# A Nanobody for a Bacterial Dabb Family Protein: One Arginine and Its Greasy Neighbors

The most distinctive feature of this site is an arginine: a positive charge on a strand, close to a patch of greasy side chains. A binder here has to satisfy both. The target is a bacterial Dabb family protein, and the binder is a nanobody, a single antibody domain that makes contact mainly through three loops, CDR1 to CDR3.

Target sequence: MAIRHVFLWNVTPDADPVFVLNRLNELPDTIPGALSWTSGAHQGEEGNSGALWQYALVADYPSMEALEAYSDHPFHQQVVEELLPFFADRAVCDFALGEAEASN

Starting nanobody: QVQLVESGGGLVQAGGTLKLSCAASGSISSINMLAWYRQAPGKQRELVASILRSGTITYADSVKGRFTISKDNAENTLYLRMNSLKPEDTAVYYCKAVEIIRGSLVDYWGQGTQVTVSS

Structure prediction before any mutation:
């Protein structure tokens, strides 16, 4: 069952948001297994009743086991630990991509 | 599972000193980041200071030279010593711990302690 990994974040006022985005984008260059990887800054005016999410990353993996292997990779842990002080807030939603196969 | 309880907040005159404590319910020696955040009314929560497991310390520019973060692994306690307090430091201060468990980030927050700096 393929998994879509959604990661949203805001940076602290003193952080360089371009550094954070670029550092995160190094993950798929070093760690194999992603079927797709897309990231970017929020566009438009729609948000929530408070603050909006400034940045998003969406990556697809062929299975939960593949996503876990990515998450357990030493480079992933190194990058995430390095970036922890720069995150003002974060959210994760991992969900199964539906099997849209004909049942026959 | 880590529970965090802050203490040491209160009312202080500008130029004064406070020391905040954050008692953890378990060992903090393996926690990937221990940090203090603050939130003033109508503002976004901001990082004040952090200690990574590596020992790397980060301070917000607005508190550098005035605040000192430290921890005591034996007492499982995180500290923030705040000197030369200013009215702009008025906020609820939160203790945060972040663990990386099998690559996933797990956040633990305290309930917060109010710091009020009068002019």
């Amino acid at each position: 069952m393929a998994i879509r990994h959604v990661f949203l974040w805001n940076v602290t006022p003193d952080a360089d948001p371009v550094f954070v985005l670029n550092r995160l984008n190094e993950l798929p260059d070093t760690i194999p297994g992603a079927l797709s990887w897309t990231s970017g800054a929020h566009q438009g005016e729609e948000g929530n009743s408070g603050a909006l999410w400034q940045y998003a990353l969406v990556a697809d993996y062929p299975s939960m086991e593949a996503l876990e292997a990515y998450s357990d990779h030493p480079f992933h842990q190194q990058v995430v630990e390095e970036l922890l002080p720069f995150f003002a807030d974060r959210a994760v939603c991992d969900f199964a991509l539906g099997e849209a196969e004909a049942s026959n | 599972q880590v529970q965090l309880v802050e203490s040491g907040g209160g009312l202080v005159q500008a130029g004064g000193t406070l020391k905040l404590s954050c008692a953890a319910s378990g060992s903090i020696s393996s926690i990937n980041m221990l940090a203090w955040y603050r939130q003033a009314p109508g503002k976004q929560r901001e990082l004040v200071a952090s200690i990574l497991r590596s020992g790397t310390i980060t301070y917000a520019d607005s508190v550098k030279g005035r605040f000192t973060i430290s921890k005591d692994n034996a007492e499982n306690t995180l500290y923030l010593r705040m000197n030369s307090l200013k009215p702009e430091d008025t906020a609820v201060y939160y203790c945060k711990a972040v663990e990386i468990i099998r690559g996933s980030l797990v956040d633990y927050w305290g309930q917060g302690t109010q710091v009020t700096v009068s002019s």

The arginine is the target's R90. In the starting model, the binder's D107 forms a salt bridge with it, while L105 packs against R90 and the target's V80 and L84. Binder residues M33, L47, L52 and T58 gather around the target's P85, and D61 reaches D14 through its backbone.

Both the structures and the outcomes below are a prediction model's view of the interface, not laboratory findings. Each trial makes one change to the parent, the best design so far, and is compared with it. Residues are numbered sequentially along each chain, not by an antibody scheme.

## R to H at position 102

Position 102 lies in CDR3. Does it matter whether this side chain is arginine or histidine?

Result: The change scores level with the parent, which stays in place. Both R102 and H102 make only slight contact with the target's S71 and D72. With so little contact at stake, swapping one side chain for the other probably has little to disturb.

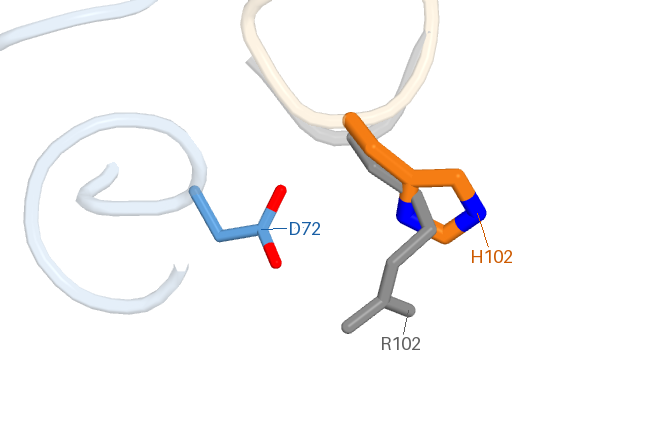
R to H at position 102 near the target's D72, with the old side chain gray, the new one orange and the target blue. Only one of the repeated predictions is pictured each time, with dashes for its possible hydrogen bonds; a bond that most other predictions lack is treated as absent in the text.

## M to I at position 33

M33 is in CDR1. Can isoleucine, also greasy but branched, stand in for methionine?

Result: This one scores far below the parent and is not kept. M33 packs against the target's L84 and P85, but the model gives no confident placement for I33, so there are no new contacts to compare. Since both residues are greasy, side-chain shape may matter here as well as water-avoiding character.

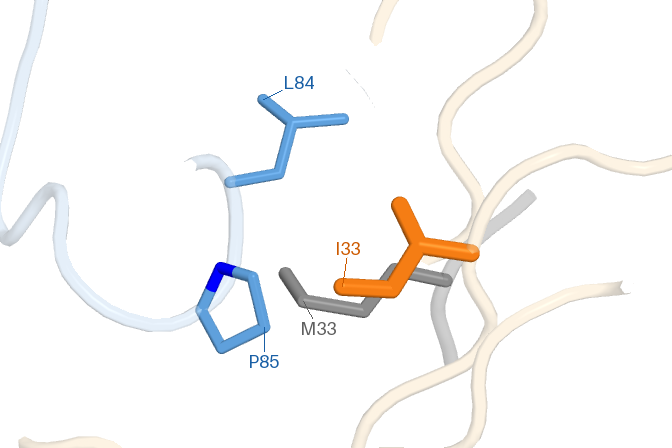
M to I at position 33, shown with the target's L84 and P85.

## I to M at position 100

Here the exchange runs the other way, in CDR3. What does a longer, unbranched side chain do at position 100?

Result: The change is expected to help, and the design with M100 becomes the new parent. I100 packs on the target's V80 and E81; M100 keeps both and adds Q77. Methionine's extra reach plausibly accounts for the wider contact.

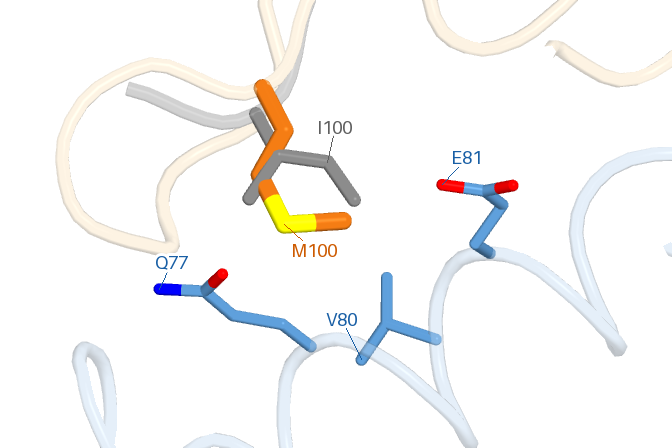
I to M at position 100, with the target's Q77, V80 and E81.

## T to H at position 58

T58 sits in CDR2. Is there anything to gain from a larger, aromatic ring?

Result: No difference to speak of, so the parent stays. T58 packs on the target's P85, and H58 does the same while also reaching F86. The larger ring offers more surface, but the added contact brings no predicted gain.

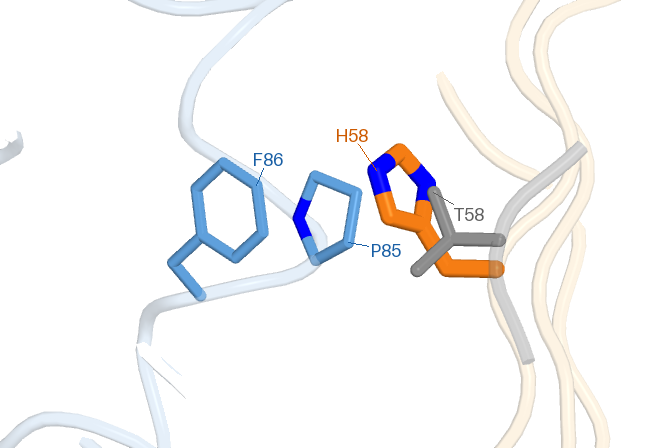
T to H at position 58, with the target's P85 and F86.

## V to I at position 98

V98 is a CDR3 residue. Does one more carbon improve a small greasy side chain?

Result: The two designs score about the same, and the parent is unchanged. Valine and isoleucine both pack on the target's L84. They are close in size and equally greasy, which fits the flat outcome.

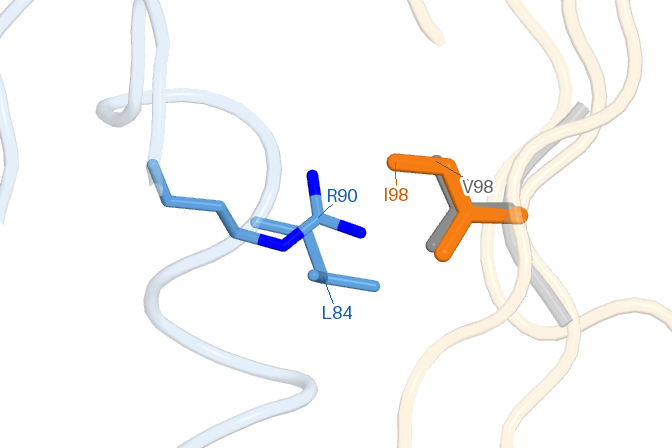
V to I at position 98, with the target's L84 and R90.

## D to E at position 107

Glutamate carries the same negative charge as aspartate on a longer side chain. Is the charge all that counts at position 107, in CDR3?

Result: The glutamate version scores below the parent and is set aside. Both D107 and E107 form a salt bridge with the target's R90, so the listed contacts do not explain the drop. The extra length may simply suit this spot less well.

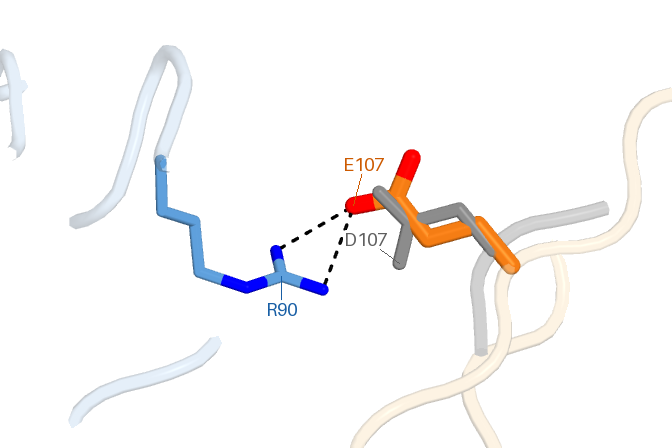
D to E at position 107, facing the target's R90.

## L to Y at position 105

L105 belongs to CDR3. Would an aromatic ring with a hydroxyl group serve as well as leucine?

Result: It is expected to hurt badly, so leucine remains. L105 packs on the target's V80, L84 and R90. Y105 keeps V80 and L84, and its backbone hydrogen-bonds to R90. Elsewhere, the binder's T58 no longer packs on P85, nor D61 on D14. Tyrosine's polar hydroxyl may be a poor match for greasy surroundings.

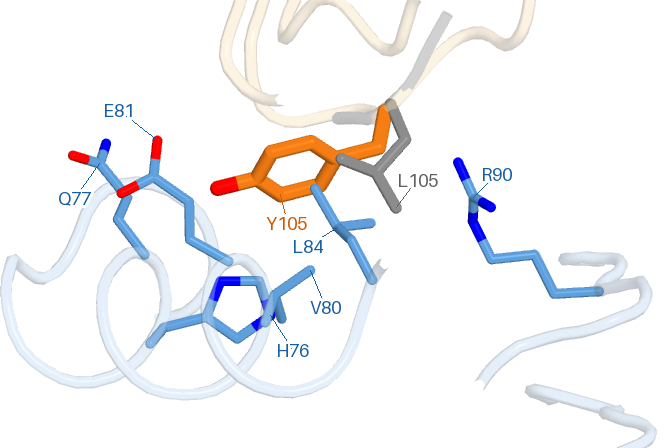
L to Y at position 105, among target residues including V80, L84 and R90.

## L to K at position 105

At the same position, what happens when the greasy side chain gains a positive charge?

Result: The lysine design falls far below the parent, which carries on. K105 packs only on the target's V80, losing L84 and R90. The binder's G103 gains a backbone hydrogen bond to D72, while N32 loses its hydrogen bond to E81. A positive charge is a likely mismatch for both the greasy patch and the like-charged R90.

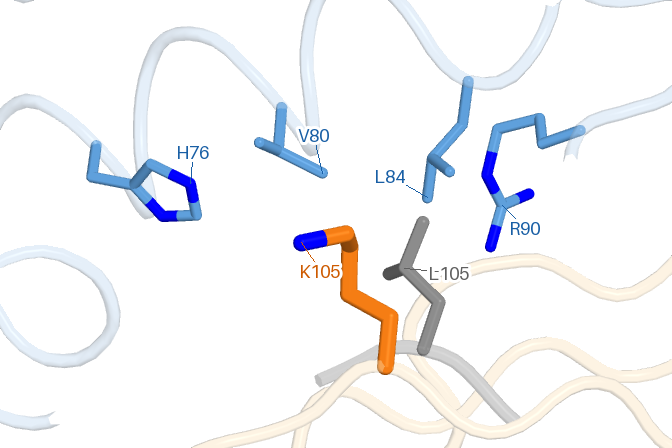
L to K at position 105, with the target's H76, V80, L84 and R90.

## L to G at position 105

Glycine has no side chain beyond a hydrogen. How much does the design depend on having one at position 105?

Result: Scoring below the parent, this change is not carried forward. Only a slight contact with the target's R90 remains. Nearby, the binder's M100 picks up L84 and the backbone of S104 hydrogen-bonds to R90, but T58 loses its packing on P85. The missing greasy surface is a reasonable explanation.

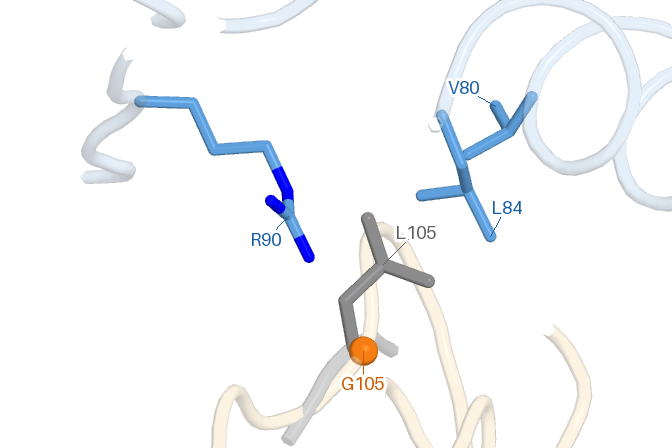
L to G at position 105, with the target's V80, L84 and R90.

## S to W at position 50

S50 is a small CDR2 residue. Is there room for the largest side chain of all?

Result: The design scores far below the parent, and serine stays. S50 touches the target's P85 only lightly, whereas W50 packs firmly on it. In exchange, the binder's M33 and T58 both lose their packing on P85, and D61 loses its backbone hydrogen bond to D14. The bulky ring probably crowds out its neighbors.

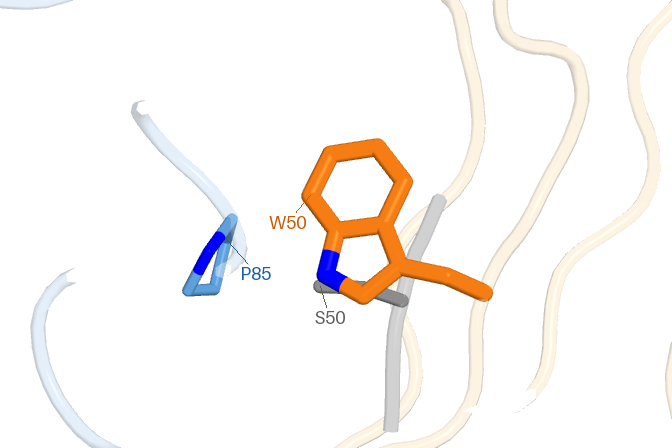
S to W at position 50, with the target's P85.

## S to E at position 54

Also in CDR2, position 54 gains a negative charge. Does the target respond to it?

Result: The score is level with the parent, so nothing is carried forward. S54 has a light contact with the target's E81; E54 has no steady contact, as might be expected between two negative charges. Elsewhere, the binder's L47 packs on T12 and R102 forms a salt bridge with D72, yet neither brings a predicted gain.

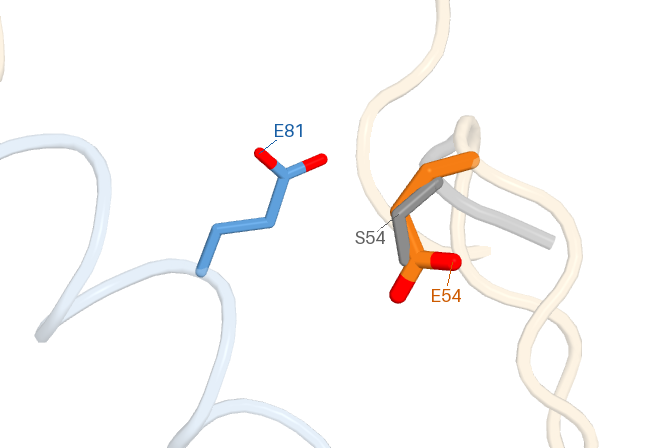
S to E at position 54, with the target's E81.

## L to W at position 105

Back in CDR3, can a large and mostly greasy ring system replace leucine?

Result: Tryptophan performs about as well as leucine, and the parent stays. W105 packs on the target's Q77, V80, E81 and L84, giving up R90. The binder's L47 gains packing and a backbone hydrogen bond at T12, while N32 loses its hydrogen bond to E81 and M100 its packing on V80. Keeping a broad greasy surface may be what balances the losses.

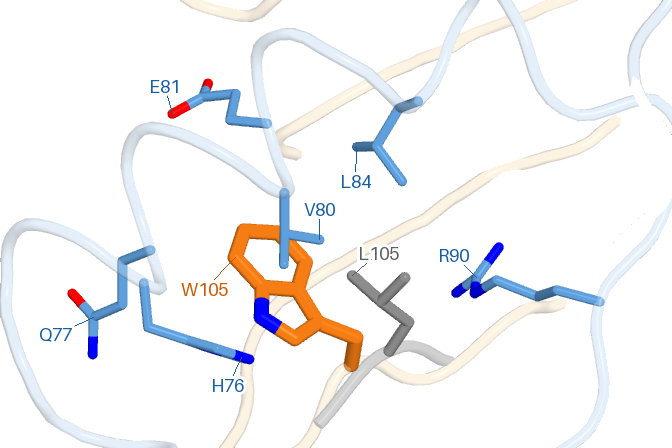
L to W at position 105, among target residues including Q77, V80, E81 and L84.

## G to S at position 103

G103 lies in CDR3. Does a small side chain that can hydrogen-bond improve on none?

Result: It is expected to hurt, and glycine is retained. G103 only brushes the target's S71, D72, H76 and Q77. S103 packs on S71 and D72, and hydrogen-bonds to D72, Q77 and the backbone of S71. More contacts with a lower score is a puzzle they cannot settle; the loop may need glycine's flexibility.

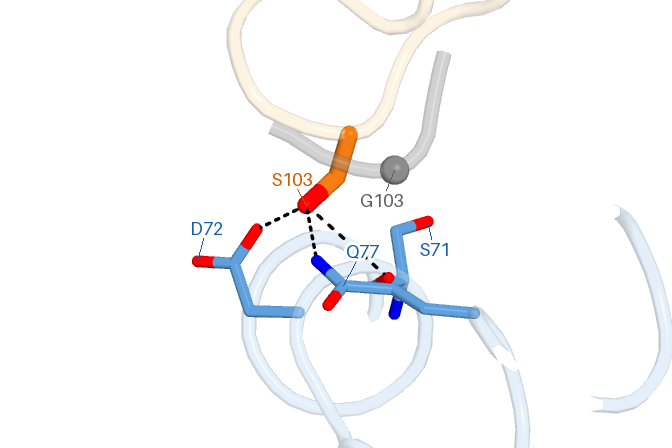
G to S at position 103, with the target's S71, D72 and Q77.

## D to Y at position 107

This time the negative charge at position 107 disappears. Can tyrosine make up for it?

Result: The design scores far below the parent and goes no further. D107's salt bridge with the target's R90 becomes a hydrogen bond from Y107. The binder's K96 also no longer sits close to R90, easing a like-charge contact, but that does not rescue the score. Losing the negative charge opposite an arginine is the likely problem.

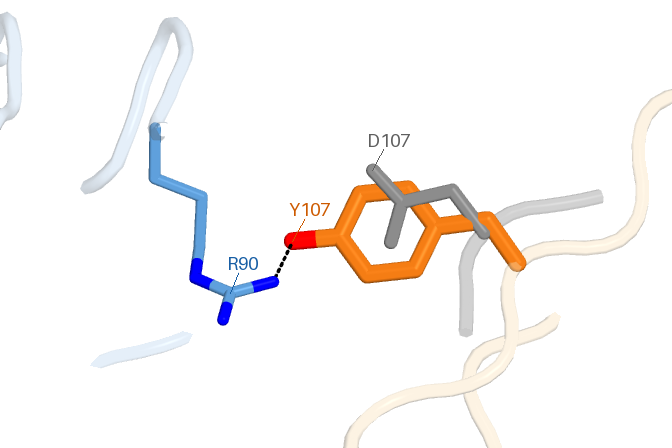
D to Y at position 107, facing the target's R90.

## I to M at position 31

I31 is in CDR1. Could a change matter at a position that may not meet the target at all?

Result: The methionine design scores above the parent and replaces it. Neither I31 nor M31 has a steady contact with the target, so the contacts offer no reason for the gain. It remains unexplained.

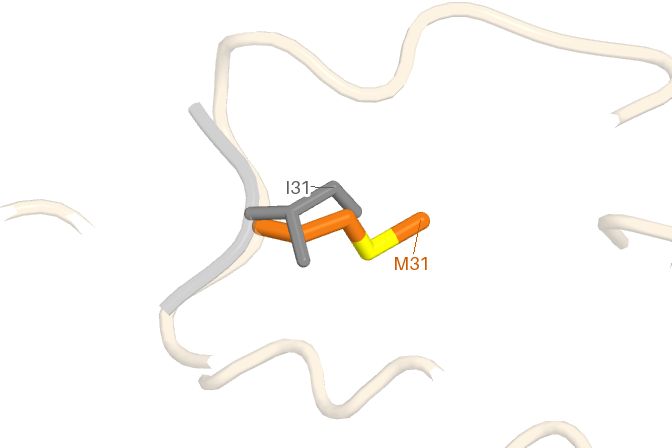
I to M at position 31, with no target residue close enough to be drawn.

## G to N at position 103

Position 103 returns with a larger polar side chain. Does asparagine find a use here?

Result: It scores below the parent, and glycine stays. G103 lightly touches the target's S71 and H76, while N103 packs on S71. The binder's R45 gains a salt bridge with D89, but N32 loses its hydrogen bond to E81 and L105 its packing on L84. As before, a need for glycine's flexibility is possible but unproven.

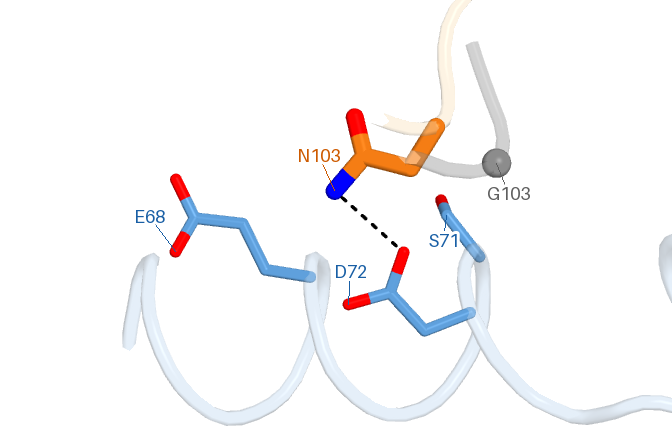
G to N at position 103, with the target's E68, S71 and D72.

## The final design

The overall best carries two changes from the start, I to M at position 100 and I to M at position 31. It scores far above the starting design, and the model is moderately confident in its interface.

Final nanobody: QVQLVESGGGLVQAGGTLKLSCAASGSISSMNMLAWYRQAPGKQRELVASILRSGTITYADSVKGRFTISKDNAENTLYLRMNSLKPEDTAVYYCKAVEMIRGSLVDYWGQGTQVTVSS

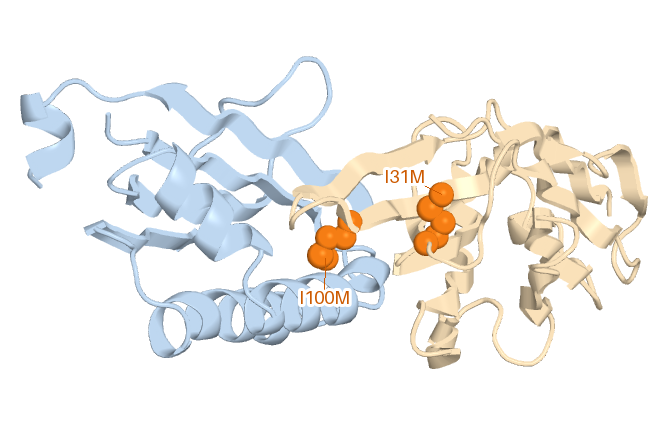
The whole final complex, with the target pale blue, the binder pale orange and the changed side chains at positions 31 and 100 as orange spheres.

## What this target wants from a binder

The predictions favor a negative charge facing the target's R90, and specifically aspartate at binder position 107: glutamate keeps the salt bridge yet scores lower, and tyrosine does much worse.

Beside it, position 105 wants a broad, greasy side chain. Leucine and tryptophan score alike, while tyrosine, lysine and glycine all lose ground. Methionine is favored at position 100, against the target's Q77, V80 and E81, and at position 33, against L84 and P85, where isoleucine is the only alternative tried.

Around P85, it looks wise to avoid crowding: tryptophan at position 50 costs neighboring contacts. Position 103 favors glycine over serine or asparagine, even though both pack more closely on the target. The single swaps tried at positions 54, 58, 98 and 102 make little difference, so those spots look more forgiving.

Two cautions remain. Extra contacts do not reliably bring a better prediction, and the gain at position 31 comes without any contact to explain it. Whether any of these designs truly binds is still unknown.